Scientist: The target is an XRE family transcriptional regulator: MKSNEFLGRLKSMGKNVDWLESQMNESGEQVSRSAIYKKLRGESEFTAQQIKVISKVMNFTNDEMLDIFFEELVS

The starting nanobody, numbered sequentially along its chain, is: QVQLQESGGGLVQAGGSLRLSCAASGYISSIFIMGWYRQAPGKEREFVAAIIEGVLTAYADSVKGRFTISRDNAKNTVYLQMNSLKPEDTAVYYCAALTNEGSGWTTYWGQGTQVTVSS

The two are predicted to dock like this:
Amino acid sequence: MKSNEFLGRLKSMGKNVDWLESQMNESGEQVSRSAIYKKLRGESEFTAQQIKVISKVMNFTNDEMLDIFFEELVS
Amino acid sequence: QVQLQESGGGLVQAGGSLRLSCAASGYISSIFIMGWYRQAPGKEREFVAAIIEGVLTAYADSVKGRFTISRDNAKNTVYLQMNSLKPEDTAVYYCAALTNEGSGWTTYWGQGTQVTVSS
């Protein structure tokens, strides 16, 4: 995934990983701050449901979601 | 395991239309994204269109407004309607399925179908 673009998008929203953790937990997709960073480092993968929640709360278009999470599919 | 079979390729004149089909079989409940890719001789494989969860669509800029991806959920088949075809659309078209099979993502590829657009 494009982790730098992901973090840049959070920053452009005036948000951080702590905010994202809170949004994920509120949606029922519990994921810790450390688990989020492991996924950003590529040590584990976001699930389909986690990607859907993230895309909703960060307002990703379909194109942006594919580009950020599945760049190998669209590049 | 997911198996993909493309069909519907052929020879068509510029300005014409073709409809490609991709039938999925096997563990199809794991499929999150299905898509179409194409590869022209001497070029890298490039993204054409994707359908996400059978509903949401995305397109490469070069095909927007001309191509439409859709899914028949009852047949587990994805279609690519290609209109206003141009010689530069000539390529082998591949179907792909992106699956989540536990802790990771797996991409399955079809064998490809040739599309040739003559001027």
């Amino acid at each position: 995934m494009k982790s730098n673009e992901f973090l840049g998008r959070l920053k452009s929203m005036g948000k951080n990983v702590d905010w994202l953790e809170s949004q994920m937990n509120e949606s029922g997709e519990q994921v810790s701050r450390s688990a989020i960073y492991k996924k950003l480092r590529g040590e584990s993968e976001f699930t389909a449901q986690q990607i859907k929640v993230i895309s909703k709360v960060m307002n990703f278009t379909n194109d942006e979601m594919l580009d950020i999470f599945f760049e190998e599919l669209v590049s | 395991q997911v198996q993909l079979q493309e069909s519907g390729g052929g020879l068509v004149q510029a300005g014409g239309s073709l409809r490609l089909s991709c039938a999925a079989s096997g563990y199809i409940s794991s499929i999150f994204i299905m898509g179409w890719y194409r590869q022209a001789p001497g070029k890298e494989r490039e993204f054409v269109a994707a359908i996400i969860e059978g509903v949401l669509t995305a397109y490469a800029d070069s095909v927007k407004g001309r191509f439409t991806i859709s899914r028949d959920n009852a047949k587990n088949t994805v279609y690519l309607q290609m209109n206003s075809l141009k010689p530069e659309d000539t390529a082998v078209y591949y179907c792909a399925a992106l699956t989540n099979e536990g802790s990771g993502w797996t991409t399955y590829w079809g064998q490809g179908t040739q599309v040739t657009v003559s001027s």

Colleague: The structures are computed, so every effect on binding is a prediction rather than a measurement.

Scientist: What does I52T do in the binder? That CDR2 isoleucine rests against the target's helical residues N62, M65 and L66.

Colleague: The modelled interaction gets weaker, so I52 stays. The mutant cannot be placed reliably on the target, but a smaller, more polar threonine probably covers the nonpolar M65 and L66 less well.

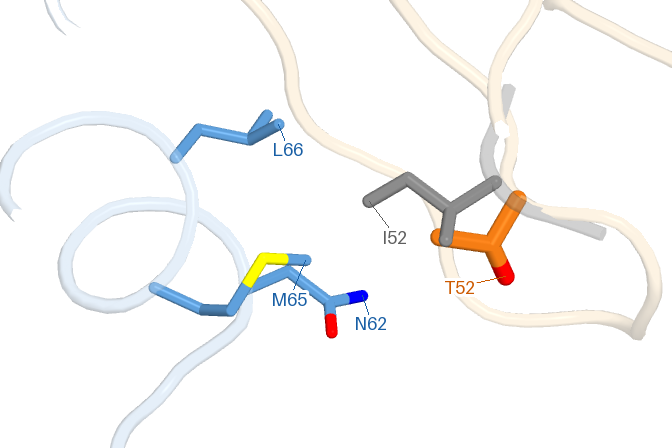
I52T beside target N62, M65 and L66, with the old side chain gray, the new one orange and target residues blue. Here and below, any dashes link polar atoms that lie close in one sampled model; only those that persist from model to model count as bonds in the text.

Scientist: In CDR3, W105 touches target E45, A48, I51 and F70 and hydrogen-bonds to the backbone of F46. What about W105Q?

Colleague: It is predicted to impair binding. No dependable bound structure emerges, though glutamine presumably lacks the broad surface needed to span those residues.

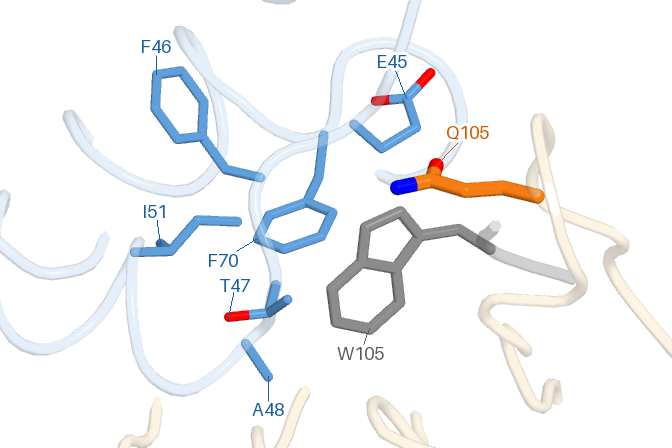
W105Q with target E45, F46, T47, A48, I51 and F70.

Scientist: Binder N100, also in CDR3, has no consistent contact with the target. How does N100W fare?

Colleague: The modelled interface improves greatly, and this mutant becomes the working design. W100 lies against the target loop at E45, F46 and T47, and binder W105 now reaches T47 too. The large ring likely helps by covering surface that asparagine leaves open.

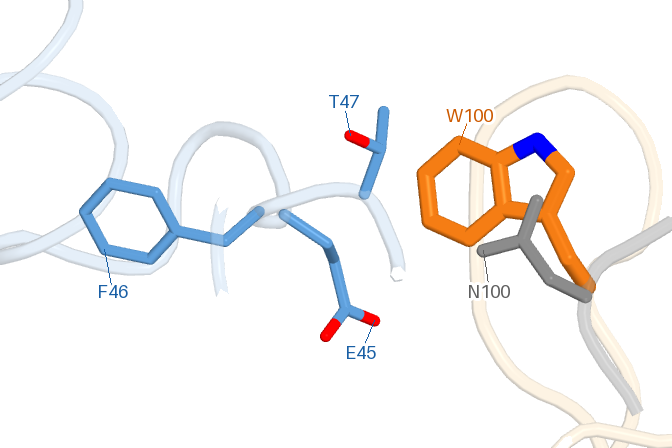
N100W with target E45, F46 and T47.

Scientist: What happens with I33V in CDR1, where the isoleucine contacts target F70?

Colleague: The predicted effect is neutral, and the working design keeps I33. Valine meets target L66 instead, while binder A58 settles against target N62 and D63. The gains may simply offset the loss.

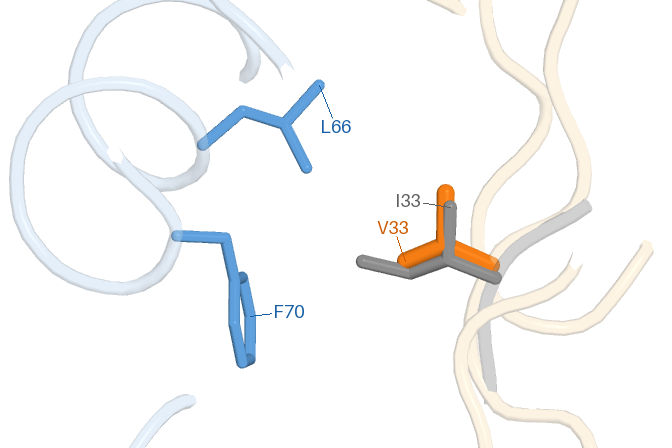
I33V with target L66 and F70.

Scientist: And I33L, replacing that same neighbor of target F70?

Colleague: Here the predicted effect is negative. Leucine gives up F70 and only grazes target L66, and binder W105 loses target T47. Isoleucine and valine both branch next to the backbone, so that shape may suit the position.

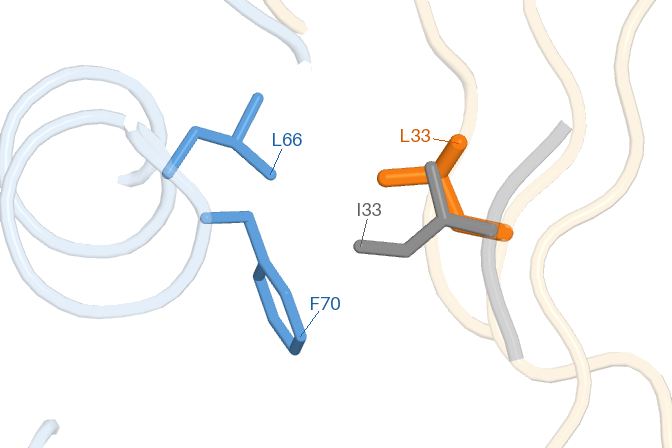
I33L with target L66 and F70.

Scientist: Next to it, binder F32 sits against target A48, K52 and F70. What does F32G do?

Colleague: The modelled interface deteriorates. Glycine makes no lasting contact, and the salt bridge from binder E53 to target K52 disappears, although binder W105 gains a backbone hydrogen bond to target E45. The phenyl ring probably both buries nonpolar surface and helps position the lysine.

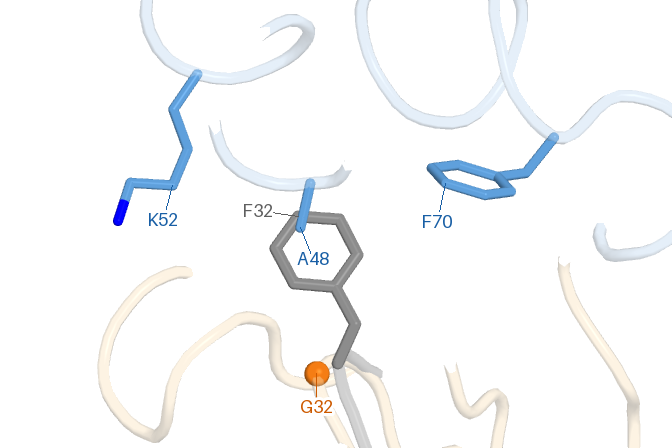
F32G with target A48, K52 and F70.

Scientist: A58 in CDR2 only brushes target N62, D63 and L66. How about A58S?

Colleague: The modelled interaction gets stronger, so A58S joins N100W in the working design. Serine hydrogen-bonds to target D63, apparently giving the carboxylate a partner while adding little bulk.

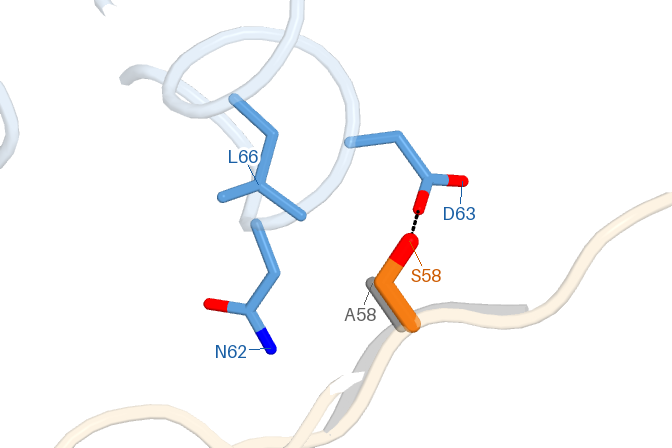
A58S with target N62, D63 and L66.

Scientist: Suppose S58N then replaces the serine that bonds to target D63.

Colleague: That is predicted to impair binding, and serine stays. Asparagine still bonds to D63 and also contacts target L66, while binder W105 gains a backbone hydrogen bond to target E45. These contacts don't explain the decline, though the larger amide may fit less comfortably.

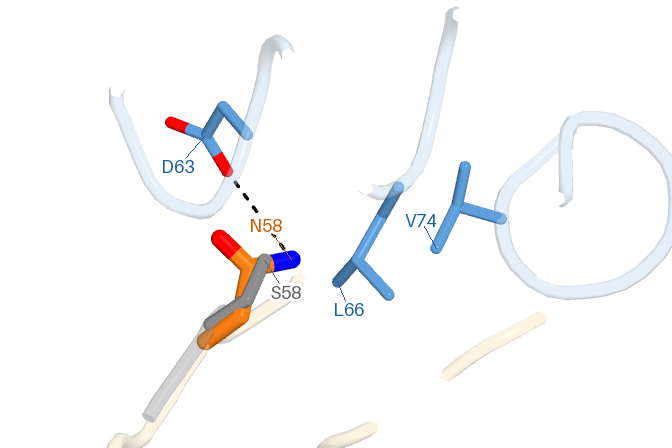
S58N with target D63, L66 and V74.

Scientist: Binder T57 hydrogen-bonds through its backbone to target N62. What is the effect of T57H?

Colleague: The modelled interaction weakens. Histidine keeps the backbone bond, so the contacts offer no clear cause. Threonine might better support the local shape of CDR2.

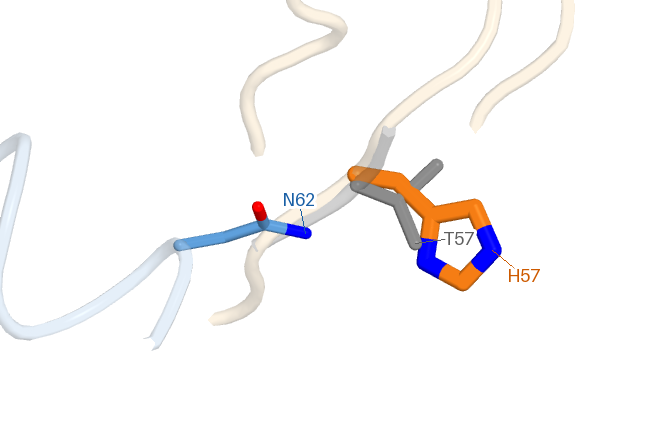
T57H with target N62.

Scientist: Binder W105 now touches target E45, T47, A48, I51 and F70, and still bonds to the F46 backbone. What does W105R give?

Colleague: A strongly negative predicted effect. Arginine forms salt bridges with target E45 and E72, bonds to the F69 backbone and keeps contact with F70. Elsewhere, binder K64 gains a salt bridge to target D63, binder W100 trades target E45 for F70, and binder I52 and L56 both lose target N62. The added charge pairs seem unable to replace a ring seated against the target's A48 and I51.

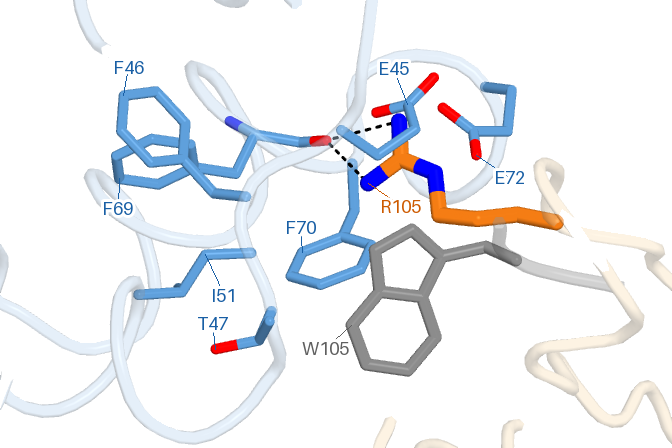
W105R with target E45, F46, T47, I51, F69, F70 and E72.

Scientist: E53 in CDR2 lies against target K52 and forms a salt bridge with it. What about E53D?

Colleague: It is predicted to improve binding, and the working design becomes E53D/A58S/N100W. Aspartate makes the same contacts, so they alone don't account for the gain. Its shorter side chain may give up less freedom in pairing with the lysine.

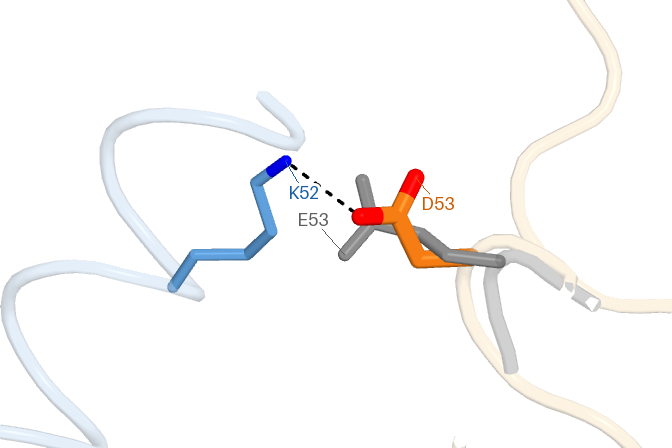
E53D with target K52.

Scientist: Binder Y59 makes only glancing contact with target D63. How does Y59W turn out?

Colleague: The modelled interface deteriorates. Tryptophan's contact with D63 is just as marginal, leaving the cause unclear. Its bulk could disturb neighboring binder residues.

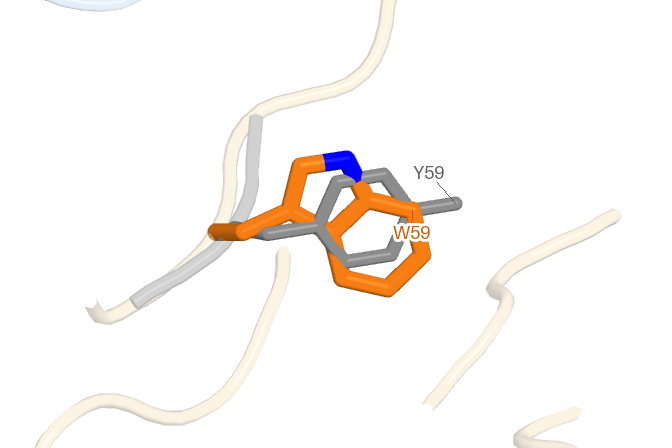
Y59W, with no target residue near enough to be drawn.

Scientist: Back at binder I52, which contacts target N62, M65 and L66, what does I52L do?

Colleague: The modelled interaction gets much weaker. Leucine keeps M65 and L66 but loses N62. Together with the threonine mutant, this suggests that the site needs both isoleucine's nonpolar character and its particular shape.

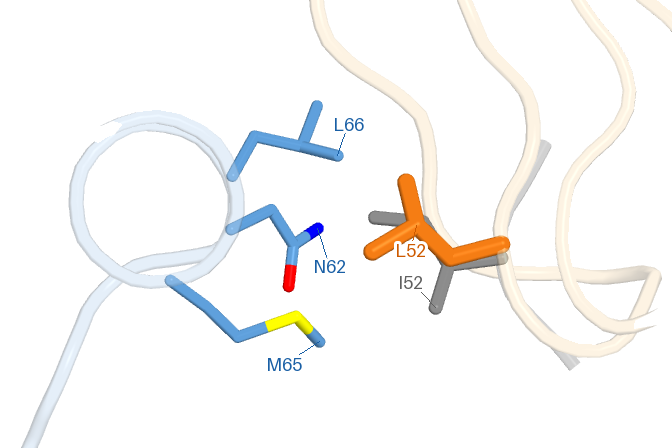
I52L with target N62, M65 and L66.

Scientist: Binder W100 covers target E45, F46 and T47. What happens with W100L?

Colleague: The modelled interface deteriorates sharply. Leucine retains only T47, while binder I52 loses target N62 and binder W105 loses target T47. Being hydrophobic appears insufficient without the breadth to cover the loop.

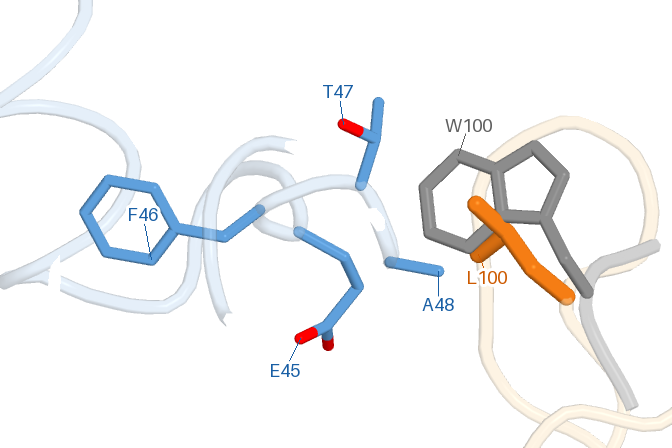
W100L with target E45, F46, T47 and A48.

Scientist: And W100Y, replacing the tryptophan along that same target loop?

Colleague: The predicted effect is negative, though less so than with leucine, and W100 stays. Tyrosine also contacts only target T47, but the binder's other contacts survive. A flat aromatic ring may stand in partly for tryptophan, the only residue tried here that also reaches target E45 and F46.

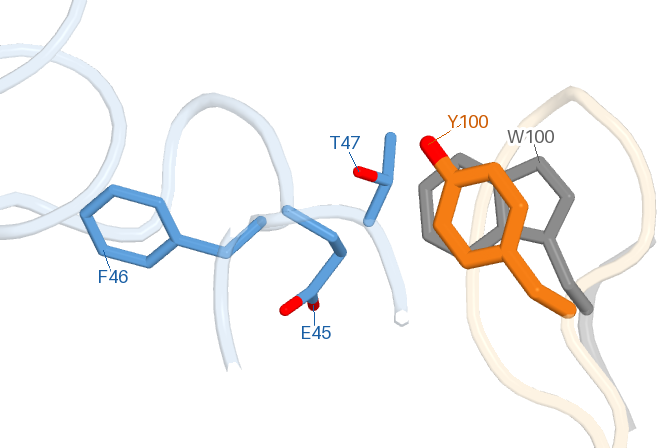
W100Y with target E45, F46 and T47.

Scientist: T107 in CDR3 just skims target L73. What does T107D change?

Colleague: The modelled interaction gets weaker. Aspartate has no persistent target contact. So small a loss explains little, but a charge may be unwelcome near the nonpolar leucine.

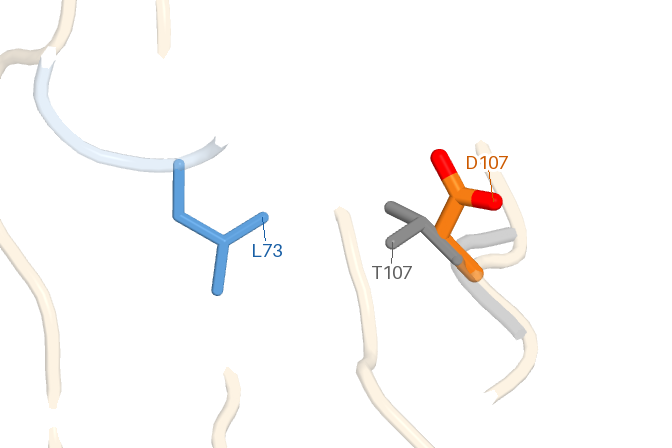
T107D with target L73.

Scientist: What about W105L, where the binder's tryptophan spans from the target's E45 to T47 loop across to A48, I51 and F70?

Colleague: It is predicted to impair binding severely, and the mutant's position on the target is too uncertain to describe contacts. Since glutamine, arginine and leucine all fall short, the site probably depends on tryptophan's combination of a wide ring and a hydrogen-bond donor.

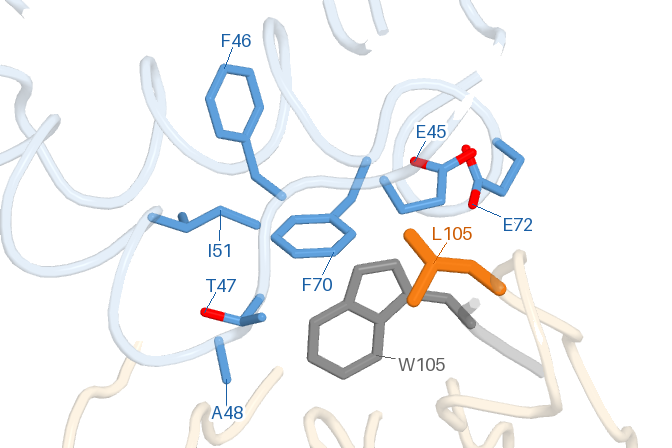
W105L with target E45, F46, T47, A48, I51, F70 and E72.

Scientist: And Y59F, at the binder tyrosine that grazes target D63?

Colleague: Predicted binding is essentially unchanged, so Y59 stays. Phenylalanine brushes D63 in the same way. The hydroxyl seems dispensable, and the tryptophan mutant suggests that ring size matters more.

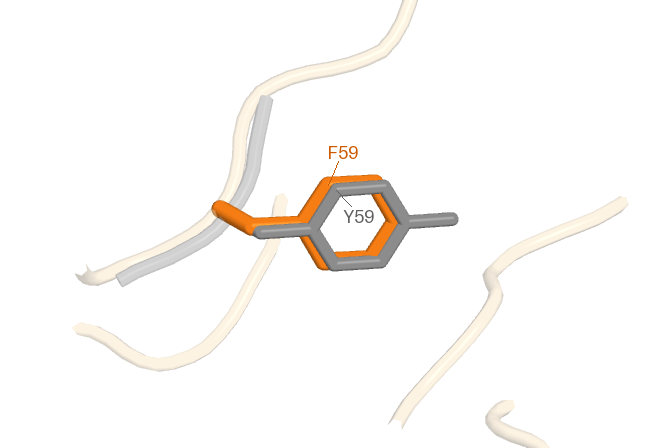
Y59F, with no target residue near enough to be drawn.

Scientist: Which design comes out best overall?

Colleague: E53D/A58S/N100W. Its modelled interaction is far stronger than the starting nanobody's, and its interface is predicted with confidence. Its sequence is: QVQLQESGGGLVQAGGSLRLSCAASGYISSIFIMGWYRQAPGKEREFVAAIIDGVLTSYADSVKGRFTISRDNAKNTVYLQMNSLKPEDTAVYYCAALTWEGSGWTTYWGQGTQVTVSS

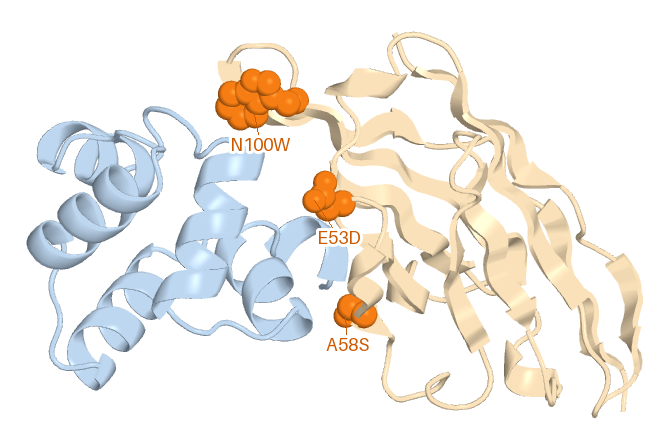
The final complex, with the target pale blue, the binder pale orange and the side chains changed by E53D/A58S/N100W as orange spheres.

Scientist: So what does this target want from a binder?

Colleague: The predictions favor broad aromatic side chains in CDR3, with W100 over the target's E45, F46 and T47, and W105 linking that loop to A48, I51 and F70. They also favor well-fitted nonpolar residues nearby: F32 against target A48, I51, K52 and F70, isoleucine or valine at binder position 33, and isoleucine at 52 against target N62, M65 and L66.

Short polar side chains do best at the target's D63 and K52, with binder S58 hydrogen-bonding to the aspartate and binder D53 pairing with the lysine. Binder Y37, F47, L56 and L98 also line the modelled interface, but no substitution tests them.

The predictions argue against replacing either tryptophan, removing the ring at binder position 32, putting leucine at 33 or 52, enlarging T57, S58 or Y59, and placing aspartate at 107. They tend to reward a close fit, and extra contacts or salt bridges alone do not ensure stronger predicted binding.